Designing a nanobody against LAMTOR5

How does a small binder grip a greasy surface bordered by polar groups? That is the problem posed by late endosomal/lysosomal adaptor and MAPK and MTOR activator 5 (LAMTOR5) from Parachela, where exposed aromatic and aliphatic side chains lie beside acids and hydroxyls. All structures and binding outcomes here are computed, and none has been checked by experiment.

Target sequence: MEAQLEKNIREVMNQPQVTGAMCIDRKGLCLTAKGNADSSAAGFLSEISKFANQIVSSDGDSPVVALEYSKSQILLKGGESVCTVIYKEKQQK

Starting nanobody: QVQLQESGGGLVQAGGSLRLSCAASGSSGPIDNWGWYRQAPGKQREFVAISVGRLTRVAGSVKGRFTISRDNAKNTVYLQMNSLEPEDTAVYYCNVIYDIKHYWGQGTQVTVSA

Modelled complex:
Amino acid sequence: MEAQLEKNIREVMNQPQVTGAMCIDRKGLCLTAKGNADSSAAGFLSEISKFANQIVSSDGDSPVVALEYSKSQILLKGGESVCTVIYKEKQQK
Amino acid sequence: QVQLQESGGGLVQAGGSLRLSCAASGSSGPIDNWGWYRQAPGKQREFVAISVGRLTRVAGSVKGRFTISRDNAKNTVYLQMNSLEPEDTAVYYCNVIYDIKHYWGQGTQVTVSA
């Protein structure tokens, strides 16, 4: 379980423009955080993801929530056991 | 750097109402997500309400009594608290995520007497 979670996070961190990643359990606790992920926000990000799922849920498929900023974004996706959070830079020259 | 300042707390009798405000400063763009949390003595900080975009939700324990709203022109979020109970006594905190950073206010004390 933990080894697979760490492997998945490592693979996400290798994706282009990804600057950080975090996994959050069902209780809102940060399970792992890499890069510039802010683990102090785990609870609030979890509530945003739960909220989005309640509003737009379909058969077992959680929405992706994007928090958009001028140079960066945070992507949230709730899962069966964890909420996955990805921090990305937007492309700039 | 975002700074959050809560106001509107105080002492109120059970059954009464209070309206909390949280004003944000220091952001270079609009803040689109706001949360209210509270922490009673000896307890962990707990979720109260969230506003994201035009959508809102409150915790089950305060549904029907508390309402979150916002004024984007003033960069301010509100928590209207009606039918207050002694169990609502806590320090109330607002929080936001802006430019990927998480910010908390200093908190405002709400005390509900029996």

Residues are numbered sequentially along each chain, without an antibody numbering scheme. Every substitution is in the binder, and each step is made on and compared with the current lead, initially the starting design.

In the starting model, the binder's framework and CDR loops surround target F44. CDR2 follows the target helix bearing E47, I48, F51 and I55, while CDR3 reaches target D38, S40, A41, Y69 and Y87.

Problem 1. Is predicted binding lower or higher after Y98R in CDR3?

Solution. Much lower. The tyrosine only grazes target Y69, yet with arginine the complex cannot be modelled reliably. So small a contact hardly explains the loss, though a flexible, charged side chain may unsettle the loop.

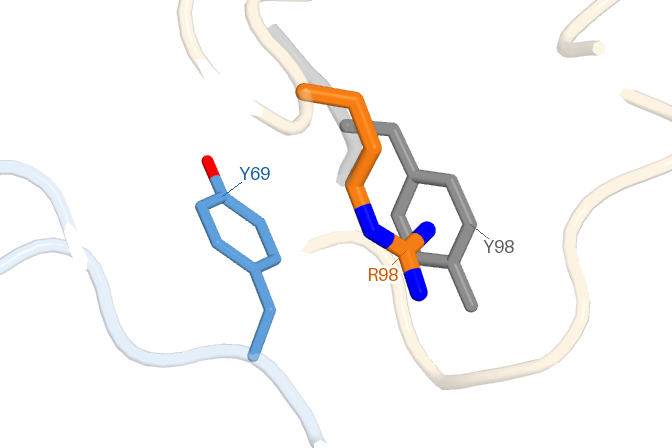
Y98R near target Y69, overlaid on the earlier pose, with the old side chain gray, the new one orange and target residues blue. The close-ups each come from a single predicted structure, whose polar contacts are dashed; the text goes by what most predictions agree on, which may be fewer bonds.

Problem 2. What verdict would you give H102A in CDR3?

Solution. Strongly unfavourable; predicted binding drops sharply. Alanine keeps the backbone hydrogen bond to target D38 and the contact with A41, but loses histidine's hydrogen bonds to S40. Farther off, binder I97 loses its backbone bond to target Y69. A methyl group may be too small to steady this end of the loop.

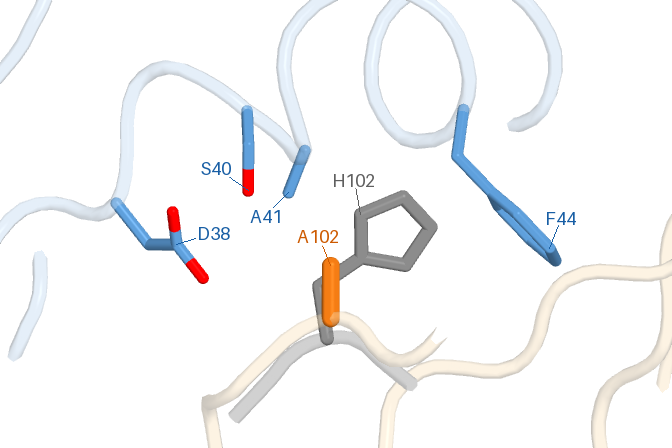
H102A with target D38, S40, A41 and F44.

Problem 3. Is there any predicted benefit from G35A in CDR1 with V96P in CDR3?

Solution. None; the pair is a serious modelled liability. Both original residues brush target F44, and the variant has no dependable placement. A new methyl could crowd the interface, or proline could disrupt backbone hydrogen bonding, but the effects cannot be separated.

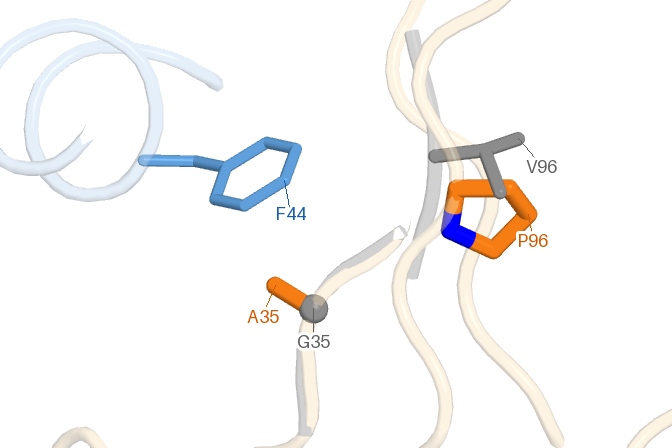
G35A and V96P near target F44, overlaid on the earlier pose.

Problem 4. Does predicted binding fall or rise with R57A in CDR2 and Y98P in CDR3?

Solution. It rises, and this becomes the current lead. Alanine gives up arginine's salt bridge and hydrogen bond to target E47 but still meets F51. Proline skims target Y69 as tyrosine did, and binder N33 gains a hydrogen bond to that residue. Proline may stiffen the loop helpfully, though neither substitution can be credited alone.

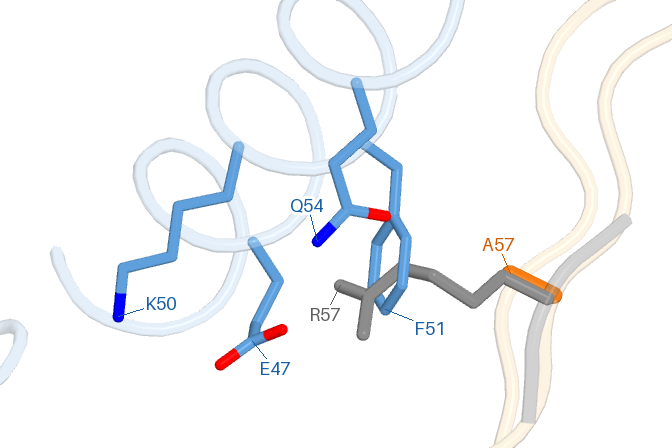
R57A with target E47, K50, F51 and Q54.

Problem 5. How would you judge I50L in CDR2?

Solution. Favourable; predicted binding goes up, and the substitution joins the lead. Isoleucine lies against target F44 and F51, whereas leucine meets E47 and I48. Binder L55 also gains contact with target A52. The two side chains are isomers, so branching farther from the backbone probably fits this helix better.

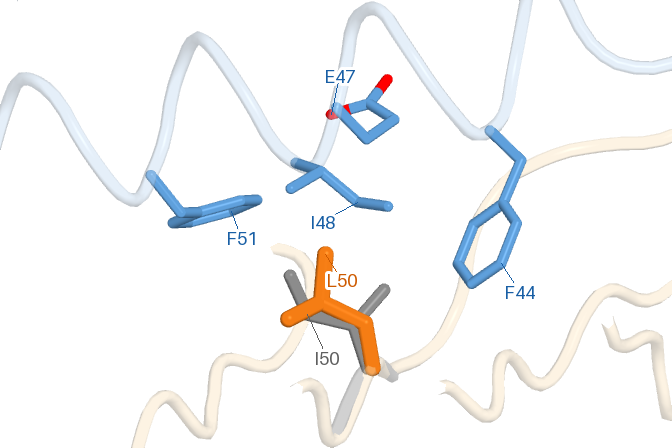
I50L with target F44, E47, I48 and F51.

Problem 6. Should we expect any benefit from G35D in CDR1 with N95S in CDR3?

Solution. No, predicted binding suffers heavily. Binder G35 is marginally in touch with target F44 and N95 rests against it, but the variant's position is uncertain. Burying an acid beside that ring would be costly, and serine may leave a gap.

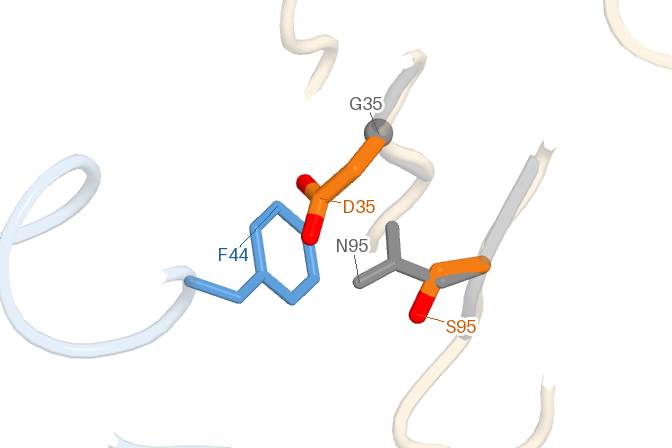
G35D and N95S near target F44, overlaid on the earlier pose.

Problem 7. Is modelled binding lower or higher after D99H and I100R in CDR3?

Solution. Far lower, with no trustworthy complex. In the lead, binder D99 hydrogen-bonds to target S72 and, through its backbone, to Y69, while I100 nestles against target N36, I74 and Y87. Losing the carboxylate or putting charge in a largely nonpolar niche could each be responsible.

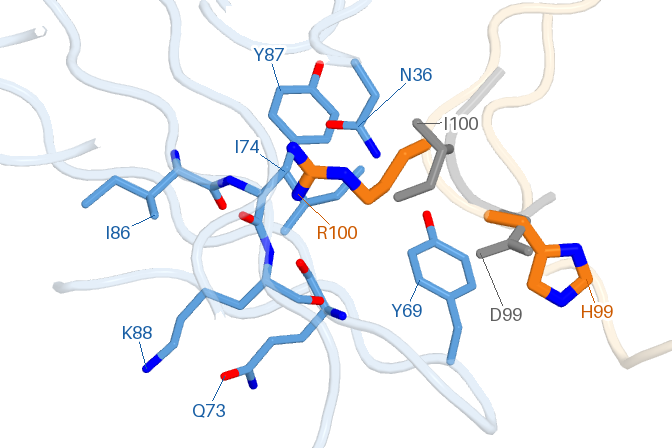
D99H and I100R near target N36, Y69, I74 and Y87, overlaid on the earlier pose.

Problem 8. What is your verdict on L55M in CDR2 with H102L in CDR3?

Solution. Favourable; computed binding improves, and both are carried forward. Methionine keeps leucine's contacts with target F51, A52 and I55 and also reaches I48. At 102, leucine sheds histidine's hydrogen bonds to target S40 and A41 but retains the backbone bond to D38 and packing with A41. Fuller nonpolar contact may offset the lost bonds, though each substitution's share is unknown.

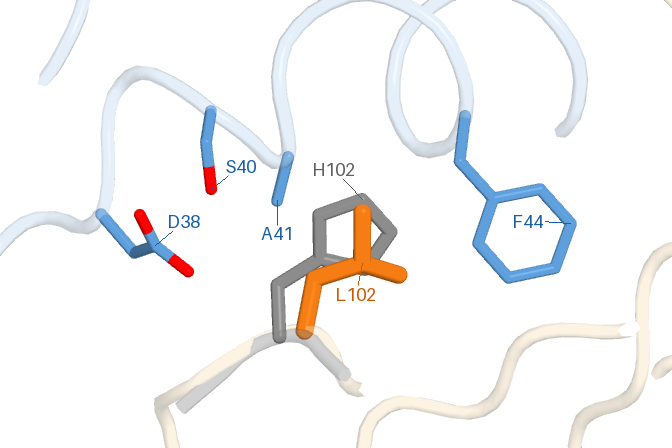
H102L with target D38, S40, A41 and F44.

Problem 9. Does the model show any benefit from D99Y and L102Q in CDR3?

Solution. None; it predicts a major loss and cannot place the binder securely. Tyrosine replaces the small acid bonded to target S72, and glutamine puts a polar amide where leucine met target A41. Either might disturb the loop.

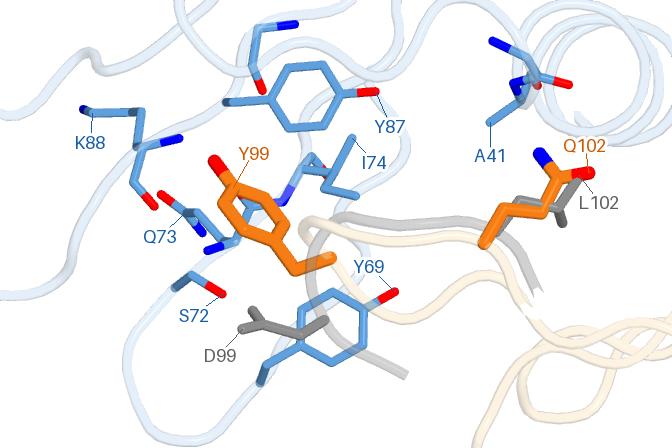
D99Y and L102Q near target S40, A41, Y69 and S72, overlaid on the earlier pose.

Problem 10. Is predicted binding lower or higher after P98W in CDR3?

Solution. Neither; it is essentially the same, and proline stays. Tryptophan makes fuller contact with target Y69. Meanwhile binder L50 gains contact with target F44 and binder N33 loses it, so the changes may cancel. Proline's rigidity does not seem essential.

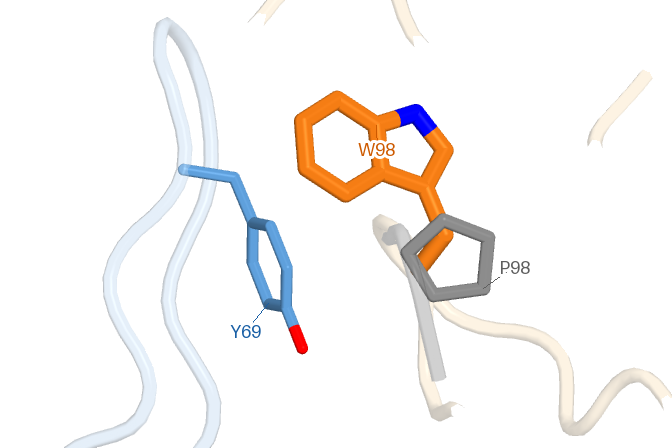
P98W with target Y69.

Problem 11. What verdict would you give N33F in CDR1?

Solution. Very unfavourable; predicted binding falls steeply. Asparagine touches target F44 and hydrogen-bonds to Y69. Phenylalanine lies against L67 and Y69 but cannot make that bond, and binder Y37 loses its own bond to the target F44 backbone. The ring probably displaces neighbours while removing a useful polar anchor.

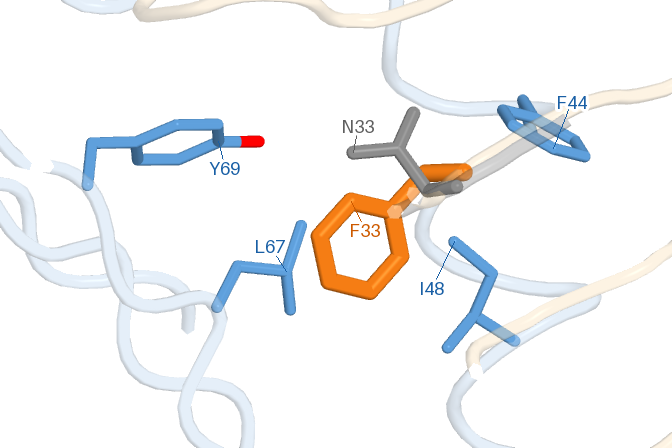
N33F with target F44, I48, L67 and Y69.

Problem 12. Is any benefit predicted from D99N and L102P in CDR3?

Solution. None. They are a large liability in the model, leaving the binding arrangement unresolved. Asparagine removes the charge from the partner of target S72. Proline lacks an amide hydrogen and restricts the backbone, which could upset the bond to target D38.

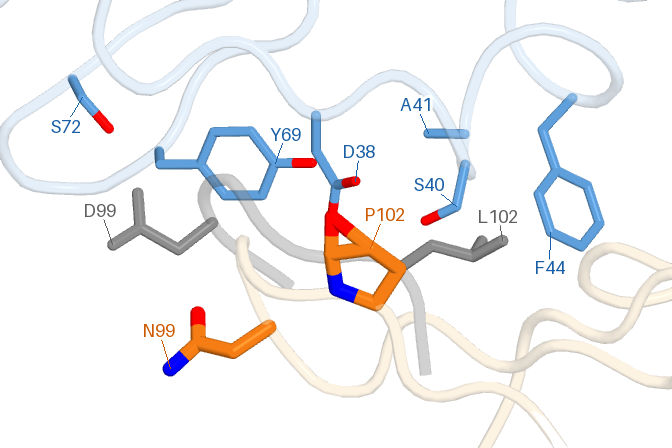
D99N and L102P with target D38, A41, Y69 and S72.

Problem 13. Does expected binding go down or up with W34L in CDR1 and I100Y in CDR3?

Solution. Sharply down, and no reliable pose emerges. Binder W34 scarcely meets target F44, while I100 sits against target N36 and Y87. Leucine could underfill the nanobody's core, or tyrosine could overfill the target niche.

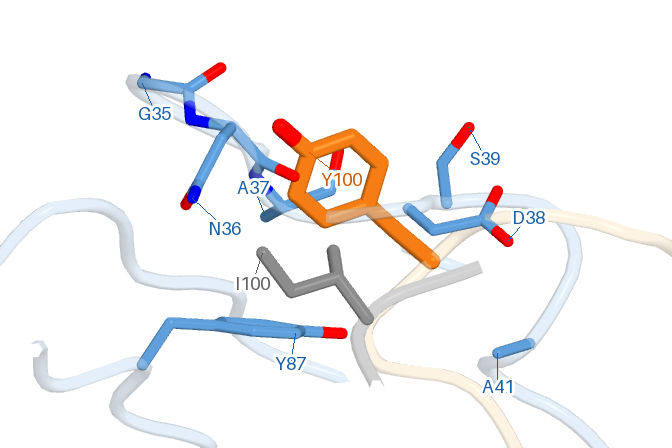
I100Y near target N36, D38, A41 and Y87, overlaid on the earlier pose.

Problem 14. How would you rate A57L in CDR2 with P98R in CDR3?

Solution. Highly unfavourable; predicted binding plunges and the pose is in doubt. Before the change, binder A57 touches target F51 and P98 brushes target Y69. Arginine at 98 was damaging alone in step 1, so it is the likelier cause, and leucine's effect stays unknown.

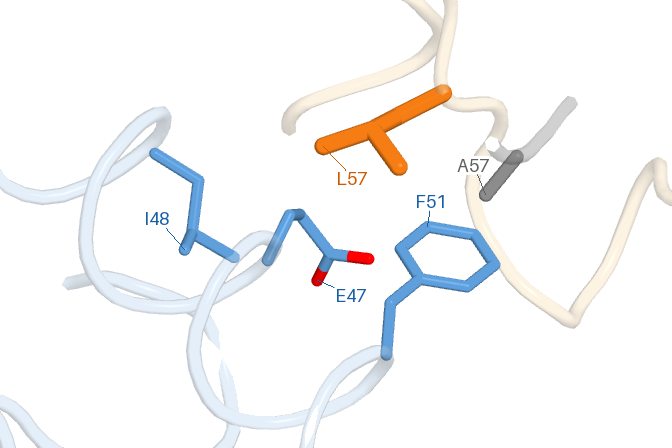
A57L with target E47, I48 and F51.

Problem 15. Is there a modelled benefit from D99T and L102F in CDR3?

Solution. No, there is a severe predicted penalty and no convincing complex. Threonine may not reproduce aspartate's bond to target S72, and phenylalanine may crowd target A41. Every replacement of D99 has fared badly, but always alongside another substitution.

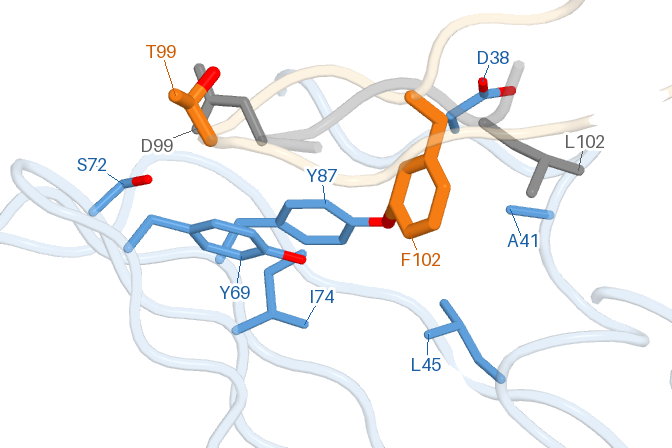
D99T and L102F with target D38, A41, Y69 and S72.

Problem 16. Is computed binding lower or higher after L50I in CDR2 and L102H in CDR3?

Solution. Lower. Histidine recovers its hydrogen bonds to target S40 and A41. Isoleucine shifts contact from target E47 and I48 back to F44 and F51, and binder M55 loses target I48 and A52. Given step 5, poorer packing along the helix is a plausible cause that the restored bonds do not offset.

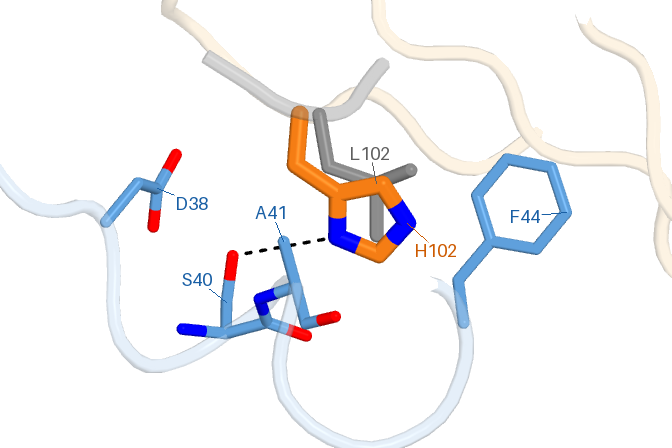
L102H with target D38, S40, A41 and F44.

Problem 17. What is your verdict on W34M in CDR1 with V52I in CDR2?

Solution. Unfavourable; predicted binding goes down. Methionine, like tryptophan, hardly contacts target F44. Isoleucine keeps valine's contact with target I48 and adds F51, but binder F47 loses target F51, and binder M55 loses target I48 and A52. The extra bulk may push neighbours away, although W34M could also contribute.

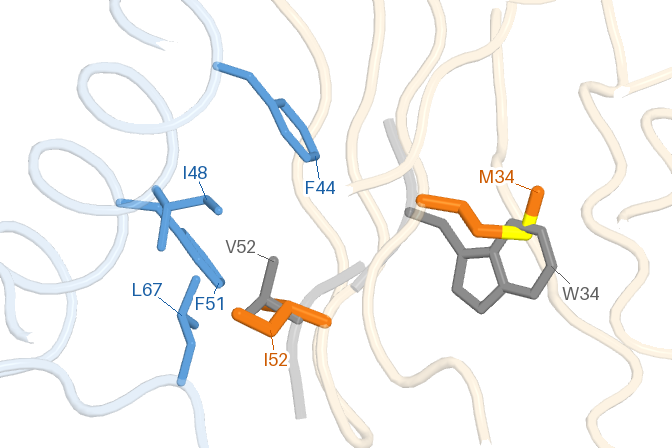
W34M and V52I with target F44, I48, F51 and L67.

Problem 18. Is there any predicted benefit from W34F in CDR1?

Solution. No real benefit or harm is predicted, so tryptophan stays. Both rings only graze target F44, and phenylalanine presumably preserves enough aromatic bulk to support the fold.

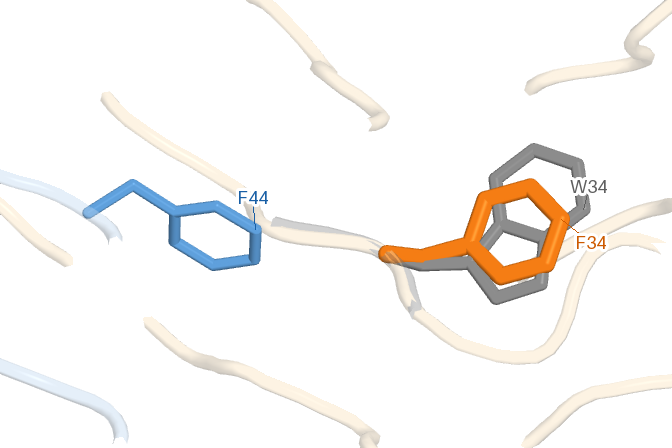
W34F with target F44.

The best design overall is the lead from step 8, carrying I50L, L55M, R57A, Y98P and H102L. Its interface is modelled with confidence, and it is predicted to bind far better than the start.

Final nanobody: QVQLQESGGGLVQAGGSLRLSCAASGSSGPIDNWGWYRQAPGKQREFVALSVGRMTAVAGSVKGRFTISRDNAKNTVYLQMNSLEPEDTAVYYCNVIPDIKLYWGQGTQVTVSA

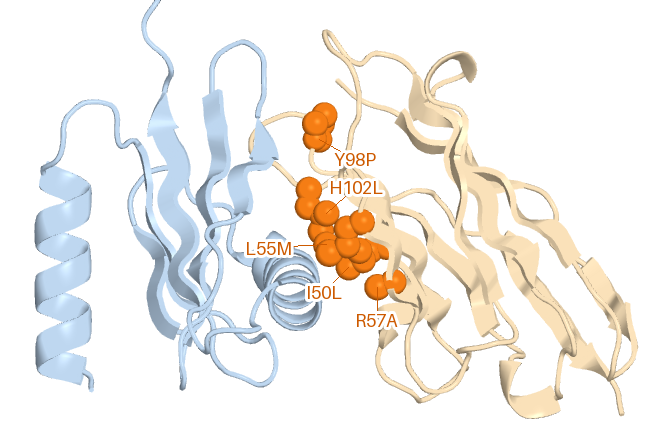
The final complex, with the target pale blue, the binder pale orange and side chains that differ from the start as orange spheres.

What does this target want? The predictions favour well-fitted nonpolar side chains along its I48, F51 and I55 face. Leucine at binder position 50 has the most direct support, accompanied by F47, V52, M55 and A57, and the salt bridge to target E47 appears dispensable. Around target F44, they favour keeping binder G35, Y37, N95 and I97, with a small polar N33 bonding to target Y69.

In CDR3, the predictions favour retaining D99 opposite target S72, aliphatic I100 against target Y87, and a medium-sized residue such as leucine at 102, with its backbone free to bond to target D38. Binder position 98 accepts proline or tryptophan, and 34 accepts tryptophan or phenylalanine. The clearest substitutions to avoid are arginine at 98, alanine at 102 and phenylalanine at 33. Changes at 35, 95, 96, 99 and 100 also warrant caution, though that evidence comes only from paired substitutions.